Designing a minibinder against a lysine-rich face

The target is the protein component of ribonuclease P from Candidatus Hepatoplasma crinochetorum, the protein that assists the enzyme's RNA in trimming precursor tRNAs. The face considered here sets a mixed chemical problem. It is crowded with lysines (K8, K10, K15, K22, K46, K47, K83), so positive charge is everywhere. Between them lie aromatic side chains (F13, Y24, F28, F31) and small polar serines (S18, S25, S29, S43). A binder has to answer the charge, cover the greasy patches and satisfy the polar groups, all at once.

Target sequence: MKKIYSLKNKQLFQKVLSEGKKWYSEYFSIFYLPNDETKIGISIPKKHGDAVFRNKQKRQIKNIIGNFQNLNLIKKNFIIIVKKPFYDLSFEKKEQIIINLLNKFI

The binder is a 93-residue helical minibinder that meets this face mainly with its first and third helices.

Starting binder sequence: QQEALELLDGAMDAIDAHLEFLGIPEEEFRERKRRAREVFLRQLRRGGYSDPVEVFARALRQAQREAAGEPEPDHERILARAVDLFIEELERQ

Here is the predicted structure of the unmutated complex.
């Protein structure tokens, strides 16, 4: 995933969680706000695993997002909080689920 | 009842996302989170509840307002204040 799409600003991160719209599924808790640009934060709660595990899951998700066409069309500050059922999926299923999620928010 | 537990998990997810994003050790908030869950579950047993995702969001906005005059905000302190306000509000209900 290109760095221009990473949500890194702490104040913005907190604003999305405090003011954003919410969407929940079996695999994600999603918080989002409209924006002129696309910014994506990926959160893997520390209680789900150690740093090695969490970094591996983040890399998989970032790789899938990085290959998504039209990421710029989402136009939201978008926080993806990953739920435990996601981790046990095959890479191919993870890819399909993430692609479907991103398309839902265009 | 299941809807309430999903909303509680959503509020815990929001706190956990902050901890992970800000690099705060899980231990620093473990007791606060346990207390928040306990208070909400007690509220639920009494036959009614407020949406804990919204209660936490309001608490976070209040903590942010309290810190708005500071040139270099302490995000861990703001989060701790937000979780404390969240617990207090759940207790009042």
């Amino acid at each position: 995933m290109k760095k221009i799409y990473s949500l890194k600003n702490k104040q913005l991160f907190q604003k999305v969680l405090s003011e954003g719209k919410k969407w929940y599924s079996e695999y994600f808790s999603i918080f989002y706000l409209p924006n002129d640009e696309t910014k994506i934060g990926i959160s893997i709660p520390k209680k789900h695993g150690d740093a090695v595990f969490r970094n591996k899951q983040k890399r998989q998700i970032k790789n899938i997002i990085g290959n998504f066409q039209n990421l710029n069309l989402i136009k939201k500050n978008f926080i993806i909080i990953v739920k435990k059922p996601f981790y046990d999926l095959s890479f191919e299923k993870k890819e399909q689920i993430i692609i479907n999620l991103l398309n839902k928010f265009i | 009842q299941q809807e309430a537990l999903e909303l509680l998990d959503g509020a815990m997810d929001a706190i956990d996302a902050h901890l992970e994003f800000l690099g705060i050790p899980e231990e620093e908030f473990r007791e606060r989170k346990r207390r928040a869950r306990e208070v909400f579950l007690r509220q639920l047993r009494r036959g009614g509840y407020s949406d804990p995702v919204e209660v936490f969001a309001r608490a976070l906005r209040q903590a942010q307002r309290e810190a708005a005059g500071e040139p270099e905000p302490d995000h861990e302190r703001i989060l701790a204040r937000a979780v404390d306000l969240f617990i207090e509000e759940l207790e009042r209900q």

Everything below, structures and outcomes alike, is computed by a model and scored at the interface; nothing has been measured. Each variant is compared with the parent, meaning the best design so far, and replaces it only if it is superior by the score.

The first variant carries D16P/E26T. In the parent, binder D16 on helix 1 lies against target P45 and forms a salt bridge with K47, while E26 on helix 2 only grazes K46 and K47. The variant is far inferior by the score, and the parent stays. The model cannot settle on a placement for it, so there are no new contacts to read. Proline fits poorly inside a helix, which may be part of the trouble, but the two mutations are not separated.

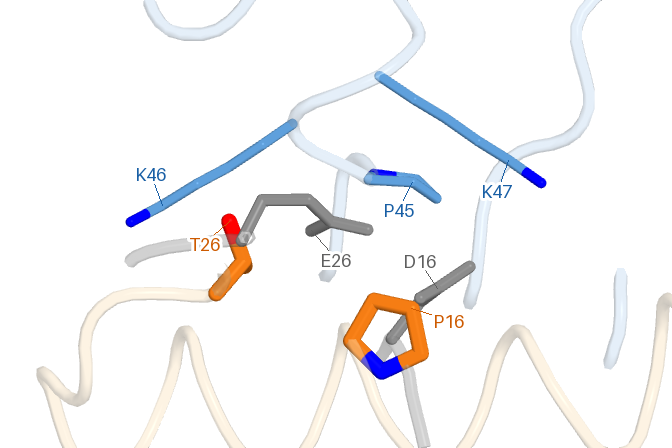
Close-up of D16P and E26T near target residues P45, K46 and K47, with the old side chains gray, the new ones orange and the target blue. Dashes in these pictures mark polar contacts in a single prediction; the discussion ignores those that don't recur across predictions.

Next comes E20I, also on helix 1. E20 hydrogen-bonds to target S43, touches I44 and K46, and forms a salt bridge with K58. The variant is predicted to bind more weakly, and the parent is kept. I20 touches only P45 and K46, and nearby the D13 hydrogen bond to S29, the D16 contact with P45 and the I24 backbone hydrogen bond to K46 all disappear. The likely reason is that isoleucine has no polar group to offer the serine or the lysine.

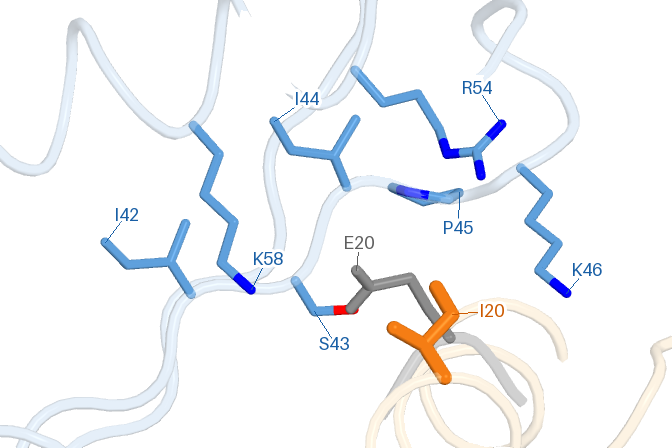
Close-up of E20I with target residues I42, S43, I44, P45, K46, R54 and K58.

D13G/A17V changes two more helix 1 positions. D13 hydrogen-bonds to target S29 and sits against I81; A17 fits against F13 and I81. This variant is far inferior by the score, so the parent is unchanged. Again no reliable placement emerges. Glycine removes the charged side chain of D13 altogether, a plausible cause, though the bulkier valine could share the blame.

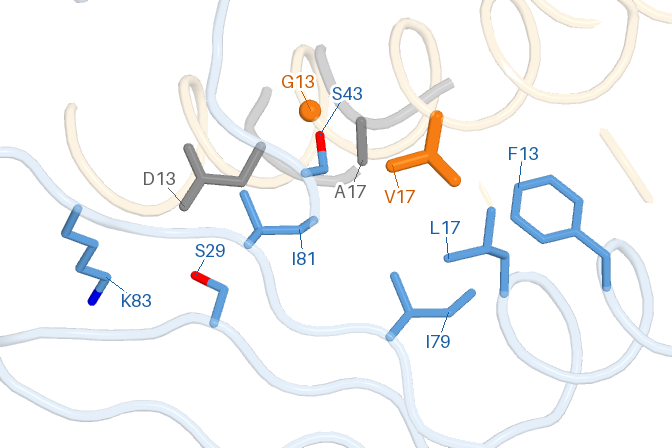
Close-up of D13G and A17V with target residues F13, L17, S29, S43, I79, I81 and K83.

E20D returns to position 20, where the parent's glutamate still bonds to S43 and K58 and touches I44 and K46. The score barely moves, and the parent stays. D20 keeps both the hydrogen bond to S43 and the salt bridge with K58, but gives up the contacts with I44 and K46. Aspartate has the same charge on a shorter side chain, which probably explains the near tie.

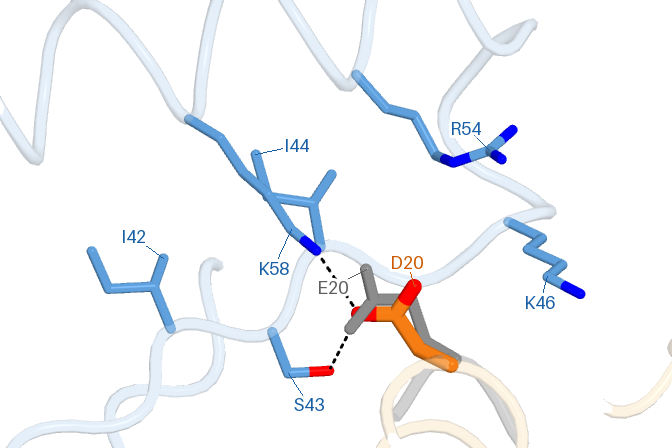
Close-up of E20D with target residues I42, S43, I44, K46, R54 and K58.

E20Q tries a third side chain in the same place, replacing the charged acid with a neutral amide of similar size. The variant is superior by the score and becomes the new parent. Q20 keeps the hydrogen bond to S43, adds one to the backbone of I44 and still touches K46, while the salt bridge with K58 is gone. Around it, D13 exchanges its hydrogen bond to S29 for a salt bridge with K47, D16 loses its contacts with P45 and K47, H18 gains a hydrogen bond to Q14, and H75 now touches Q14. With contacts both won and lost, the gain is best read as a sign that polarity matters more here than negative charge.

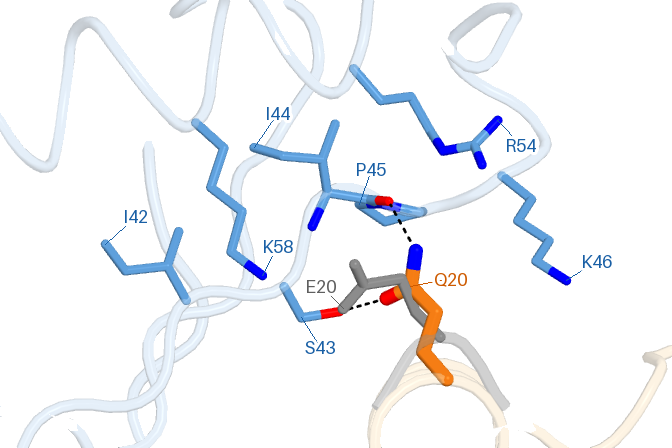
Close-up of E20Q with target residues I42, S43, I44, P45, K46, R54 and K58.

Q20F/F21L alters two neighbors. Q20 makes the polar contacts just described, and F21 nestles among target K8, N9, K10 and F13. The variant is predicted to bind far more weakly, and the parent holds its place. The model gives no dependable placement. Phenylalanine cannot replace the hydrogen bonds of Q20, and leucine lacks the aromatic ring of F21; either loss could matter, and the pair does not say which.

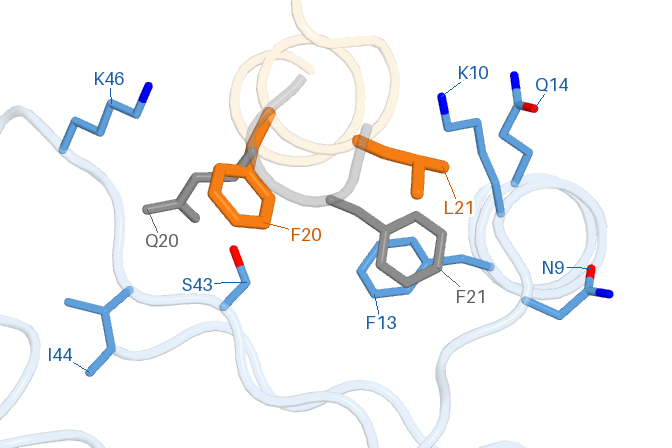
Close-up of Q20F and F21L with target residues N9, K10, F13, Q14, S43, I44 and K46.

G10R/A57V joins a helix 1 mutation to one on helix 3. G10 has no side chain and hardly meets F31; A57 rests against S18. The variant is far superior by the score, and both mutations pass into the new parent. R10 lies along Y24 and K83, and its side chain hydrogen-bonds to S29 and to the backbone of S25 and F28. It does sit near the like charge of K83, but binder E6 now forms a salt bridge with that lysine. V57 still touches S18, while R61 loses its contact with E19. The long, polar arginine probably matters most, since the contacts at 57 hardly change, but the two mutations arrive together.

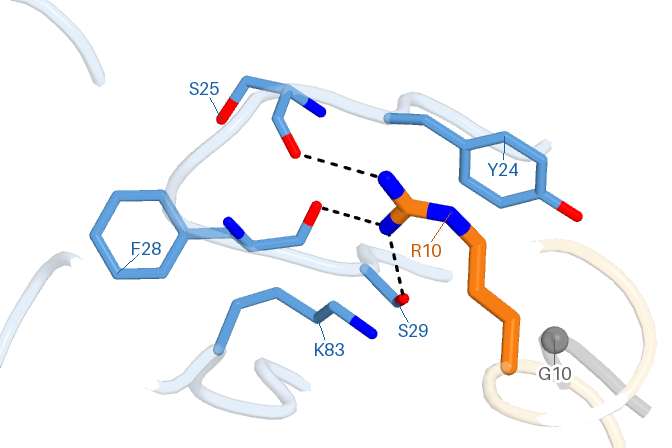
Close-up of G10R with target residues Y24, S25, F28, S29 and K83.

L22Y/V53L enlarges two hydrophobic positions. L22 covers target K10, and V53 on helix 3 sits against K22 and F31. This variant is far inferior by the score, and the parent remains. Locally the contacts look richer: Y22 touches K10, F13 and Q14 and hydrogen-bonds to the backbone of K10, L53 reaches Y24 as well as K22 and F31, and P73 meets Q11. Elsewhere, A14 loses F31, and H18 and H75 each lose a hydrogen bond to Q14. Perhaps the added bulk disturbs these neighbors, but the contacts alone do not account for so large a drop.

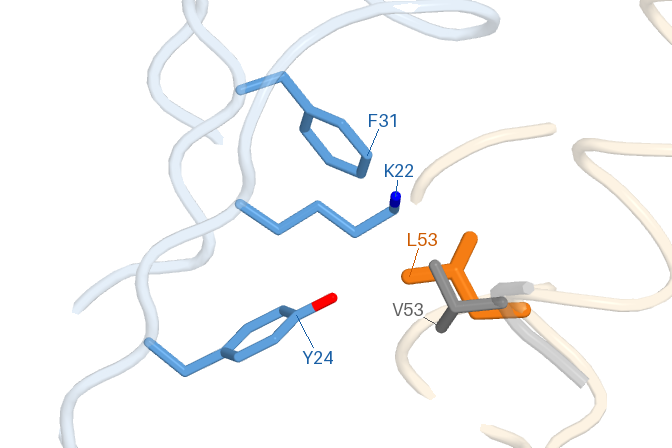
Close-up of V53L with target residues K22, Y24 and F31.

E54D shortens an acid on helix 3 that forms a salt bridge with target K22. The score is essentially unchanged, and the parent stays. D54 makes the same salt bridge, so the likely lesson is that the charge counts for more than the length.

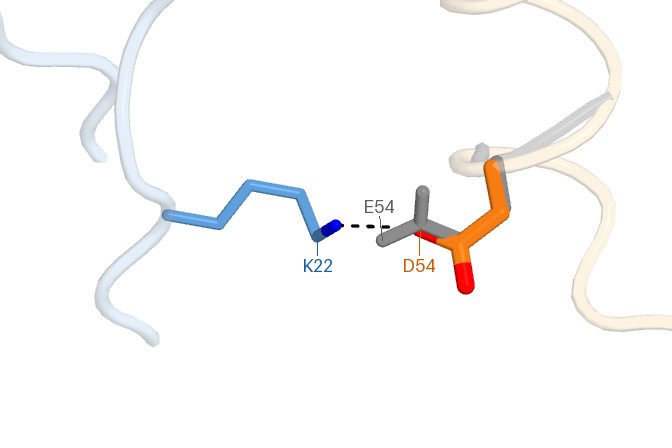
Close-up of E54D with target residue K22.

V57I adds a little bulk on helix 3, where V57 rests against S18. The variant comes out level with the parent, which is retained. I57 touches S18 and also K22. One extra contact of this kind seems to be worth little by itself.

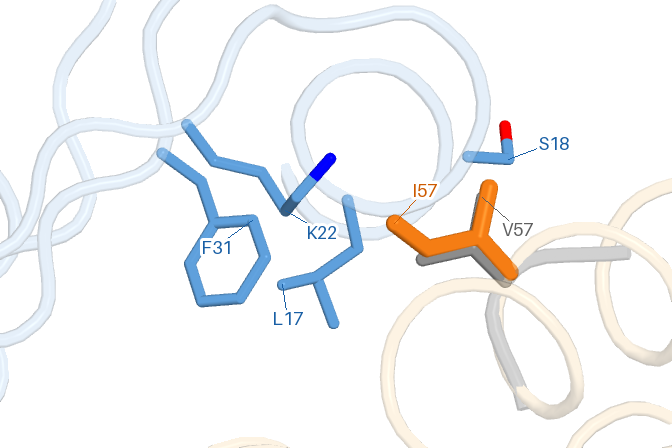
Close-up of V57I with target residues L17, S18, K22 and F31.

R10N/E26R revisits position 10, where R10 holds Y24, S25, F28, S29 and K83, and reverses the charge of E26, which lies against K46. The variant is predicted to bind far more weakly and is set aside. N10 touches only Y24, every R10 hydrogen bond is lost, and so is the E6 salt bridge with K83. R26 still touches K46, now with like charges together. The shorter asparagine probably cannot reach what arginine reached, though R26 may add to the harm.

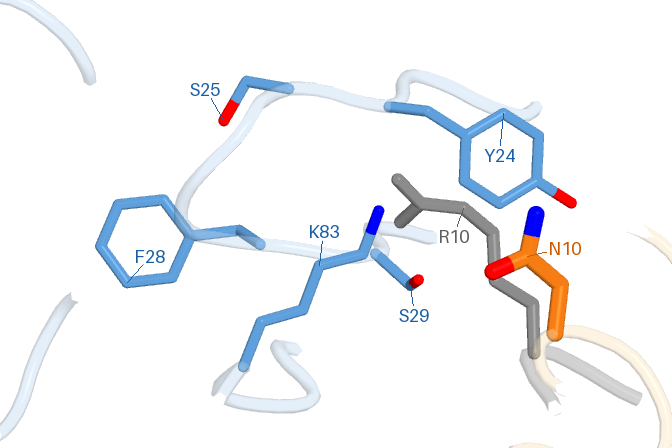
Close-up of R10N with target residues Y24, S25, F28, S29 and K83.

R37Y removes a positive charge on helix 2 that sits close to target K47, an apparently unfavorable pairing. The result is a near tie, and the parent stays. Y37 only brushes K47. Relieving the like charge brings no visible benefit, perhaps because this position is only lightly involved.

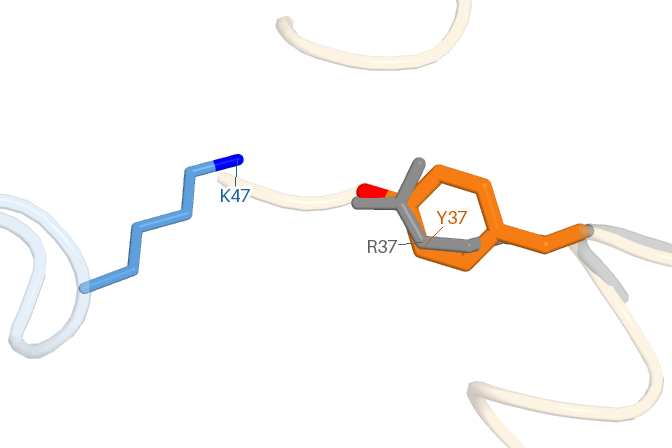
Close-up of R37Y with target residue K47.

Q20K/Q64D places a positive charge at 20 and a negative one at 64. Q20 hydrogen-bonds to S43 and the backbone of I44, and Q64 on helix 3 hydrogen-bonds to S18. The variant is far inferior by the score, leaving the parent in place. It has no trustworthy placement of its own. A lysine at 20 would face the target's K46 and K58, so repulsion is a reasonable suspicion, but Q64D cannot be excluded.

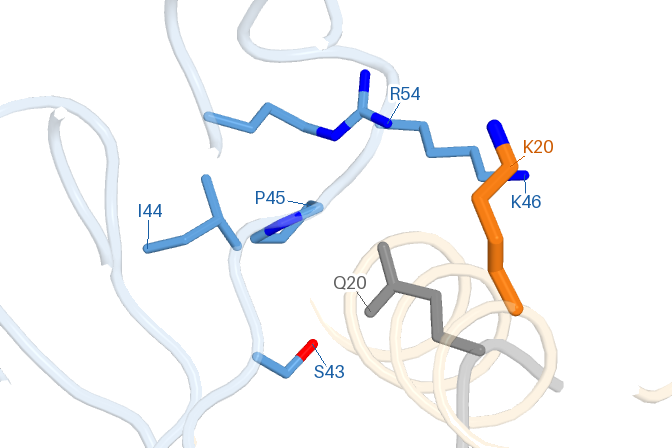
Close-up of Q20K, laid onto the earlier design's pose, with target residues S43, I44, P45, K46 and R54.

V57Y puts a large aromatic where V57 lies against S18. Predicted binding is far weaker, and the parent is kept. The model finds no convincing placement. Only one mutation is made here, so the tyrosine is responsible, and its size is the likely problem.

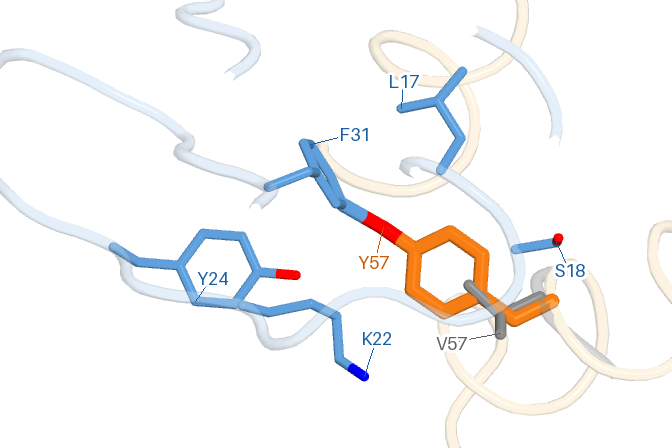
Close-up of V57Y with target residues L17, S18, K22, Y24 and F31.

E6K/E54R reverses two acids at once: E6, paired with target K83, and E54, paired with K22. The variant is inferior by the score, and the parent stands. Neither K6 nor R54 keeps a lasting contact with the target. Positive side chains facing lysines should be repelled, which fits the loss, though the share of each mutation is unknown.

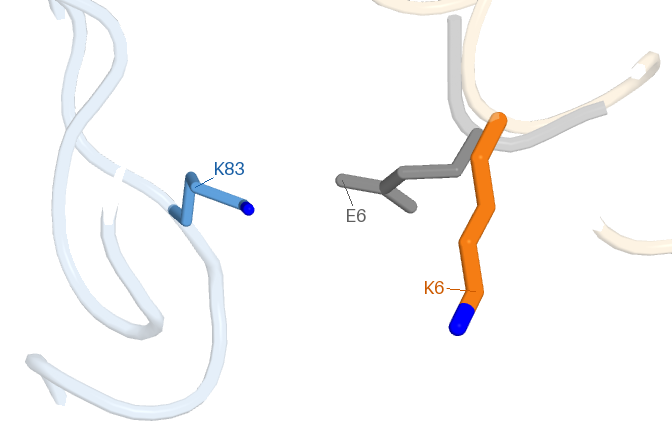
Close-up of E6K with target residue K83.

L7K exchanges a helix 1 leucine that scarcely meets Y24 for a lysine. The score hardly changes, and the parent remains. K7 has no lasting contact with the target, so little was at stake in either direction.

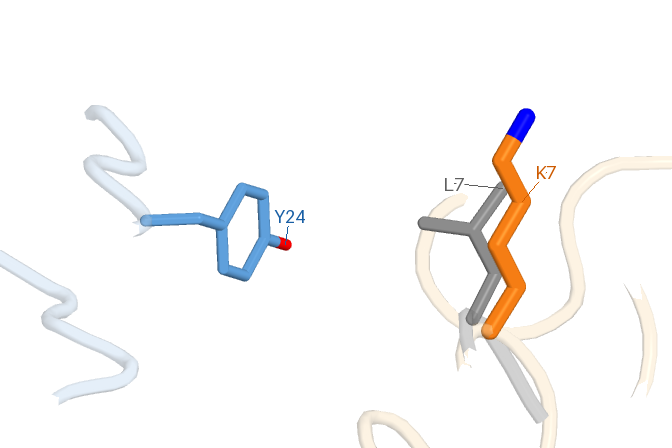
Close-up of L7K with target residue Y24.

D9S removes an acid that forms salt bridges with both K47 and K83. The variant is about equal to the parent, which stays. S9 just grazes K47, and R37 no longer sits near that lysine. Losing two salt bridges without penalty is surprising; possibly D13 and E6, which pair with the same lysines, make D9 partly redundant.

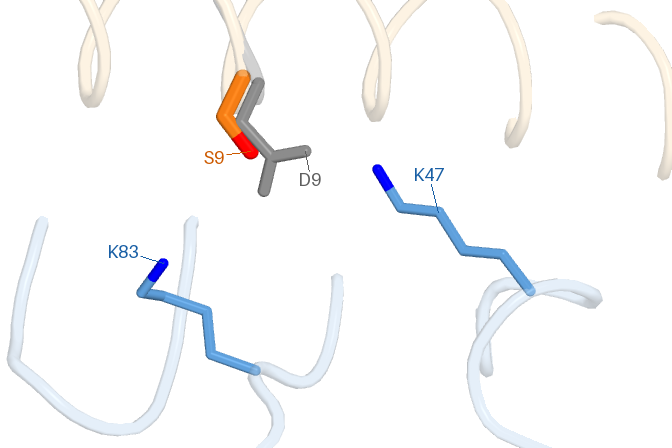
Close-up of D9S with target residues K47 and K83.

E26F replaces the acid that lies against K46 with an aromatic. The two designs score about the same, and the parent is kept. F26 still covers K46, which suggests that contact with the lysine's long chain can stand in for opposite charge here.

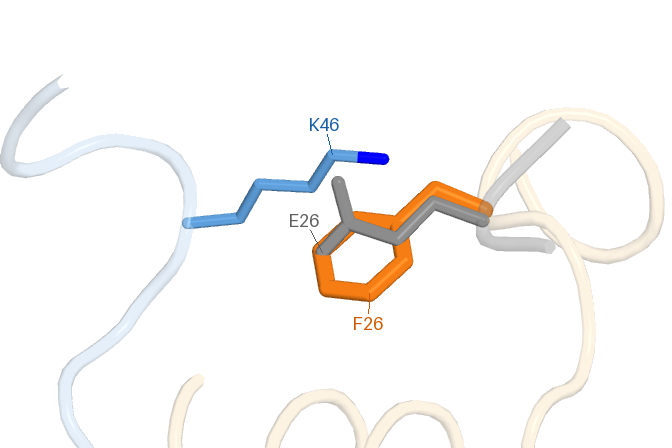
Close-up of E26F with target residue K46.

Q20E/V57A restores the starting residues at two positions while leaving R10 in place. Q20 hydrogen-bonds to S43 and the backbone of I44, and V57 touches S18. The variant matches the parent closely, and the parent stays. E20 bonds to S43 and K58, A57 still touches S18, and small contacts appear from R10 to S29, E54 to K22 and R61 to E19. This variant is the starting design plus G10R alone, so its near tie with the parent implies that R10 supplies most of the predicted gain.

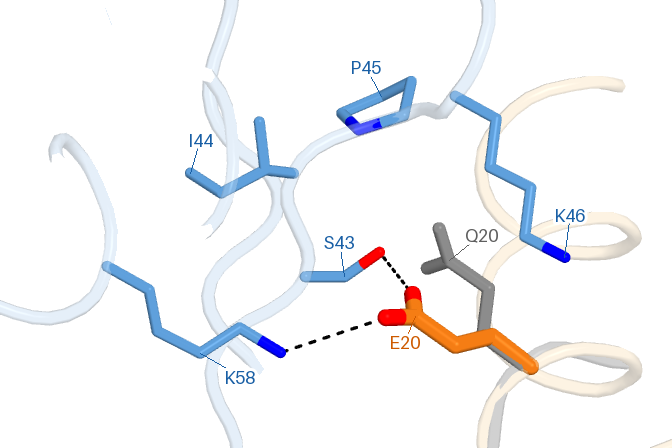
Close-up of Q20E with target residues S43, I44, P45, K46 and K58.

The best design overall is therefore the parent that carries G10R, E20Q and A57V, and it is far superior to the starting design by the score.

Final binder sequence: QQEALELLDRAMDAIDAHLQFLGIPEEEFRERKRRAREVFLRQLRRGGYSDPVEVFVRALRQAQREAAGEPEPDHERILARAVDLFIEELERQ

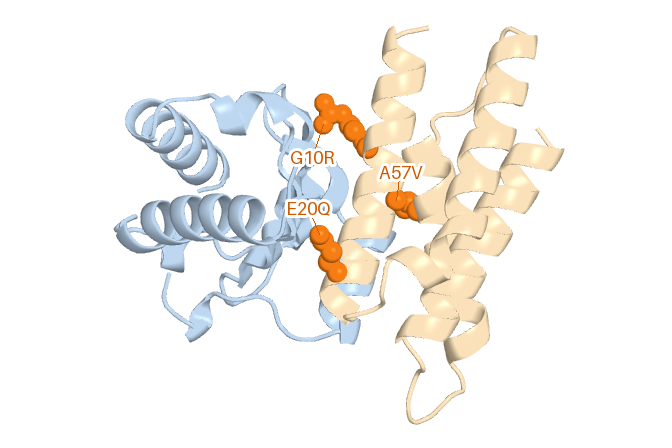
The whole final complex, with the target pale blue, the binder pale orange and the side chains that differ from the start shown as orange spheres.

What does this target want from a binder? The predictions favor, above all, a long polar side chain at position 10. Arginine there reaches Y24, S29 and the backbone of S25 and F28, and it succeeds despite the nearby K83, so a positive charge is not forbidden on a basic surface when it has enough polar partners.

Position 20 favors a side chain that can hydrogen-bond to S43. Glutamine, glutamate and aspartate all serve, with glutamine ahead in the starting background and level with glutamate once R10 is present. Isoleucine is worse, and phenylalanine and lysine fail in company with other mutations.

Position 57, against S18, favors something small or medium: alanine, valine and isoleucine score alike, but tyrosine is too much. Position 54 favors an acid for K22, of either length. An acid at 6 suits K83, although its reversal was tried only together with that of 54. D13, F21, L22 and V53 also look worth preserving, with the caution that each was changed only alongside another residue.

Positions 7, 9, 26 and 37 are more forgiving, at least toward the single mutations tried. The things to avoid are proline within helix 1, large side chains in tight places, and positive charges that face lysines without other partners. A final caution is that a longer list of contacts does not guarantee a better design, as L22Y/V53L shows, and even a clear salt bridge such as that of D9 can prove dispensable in the predictions.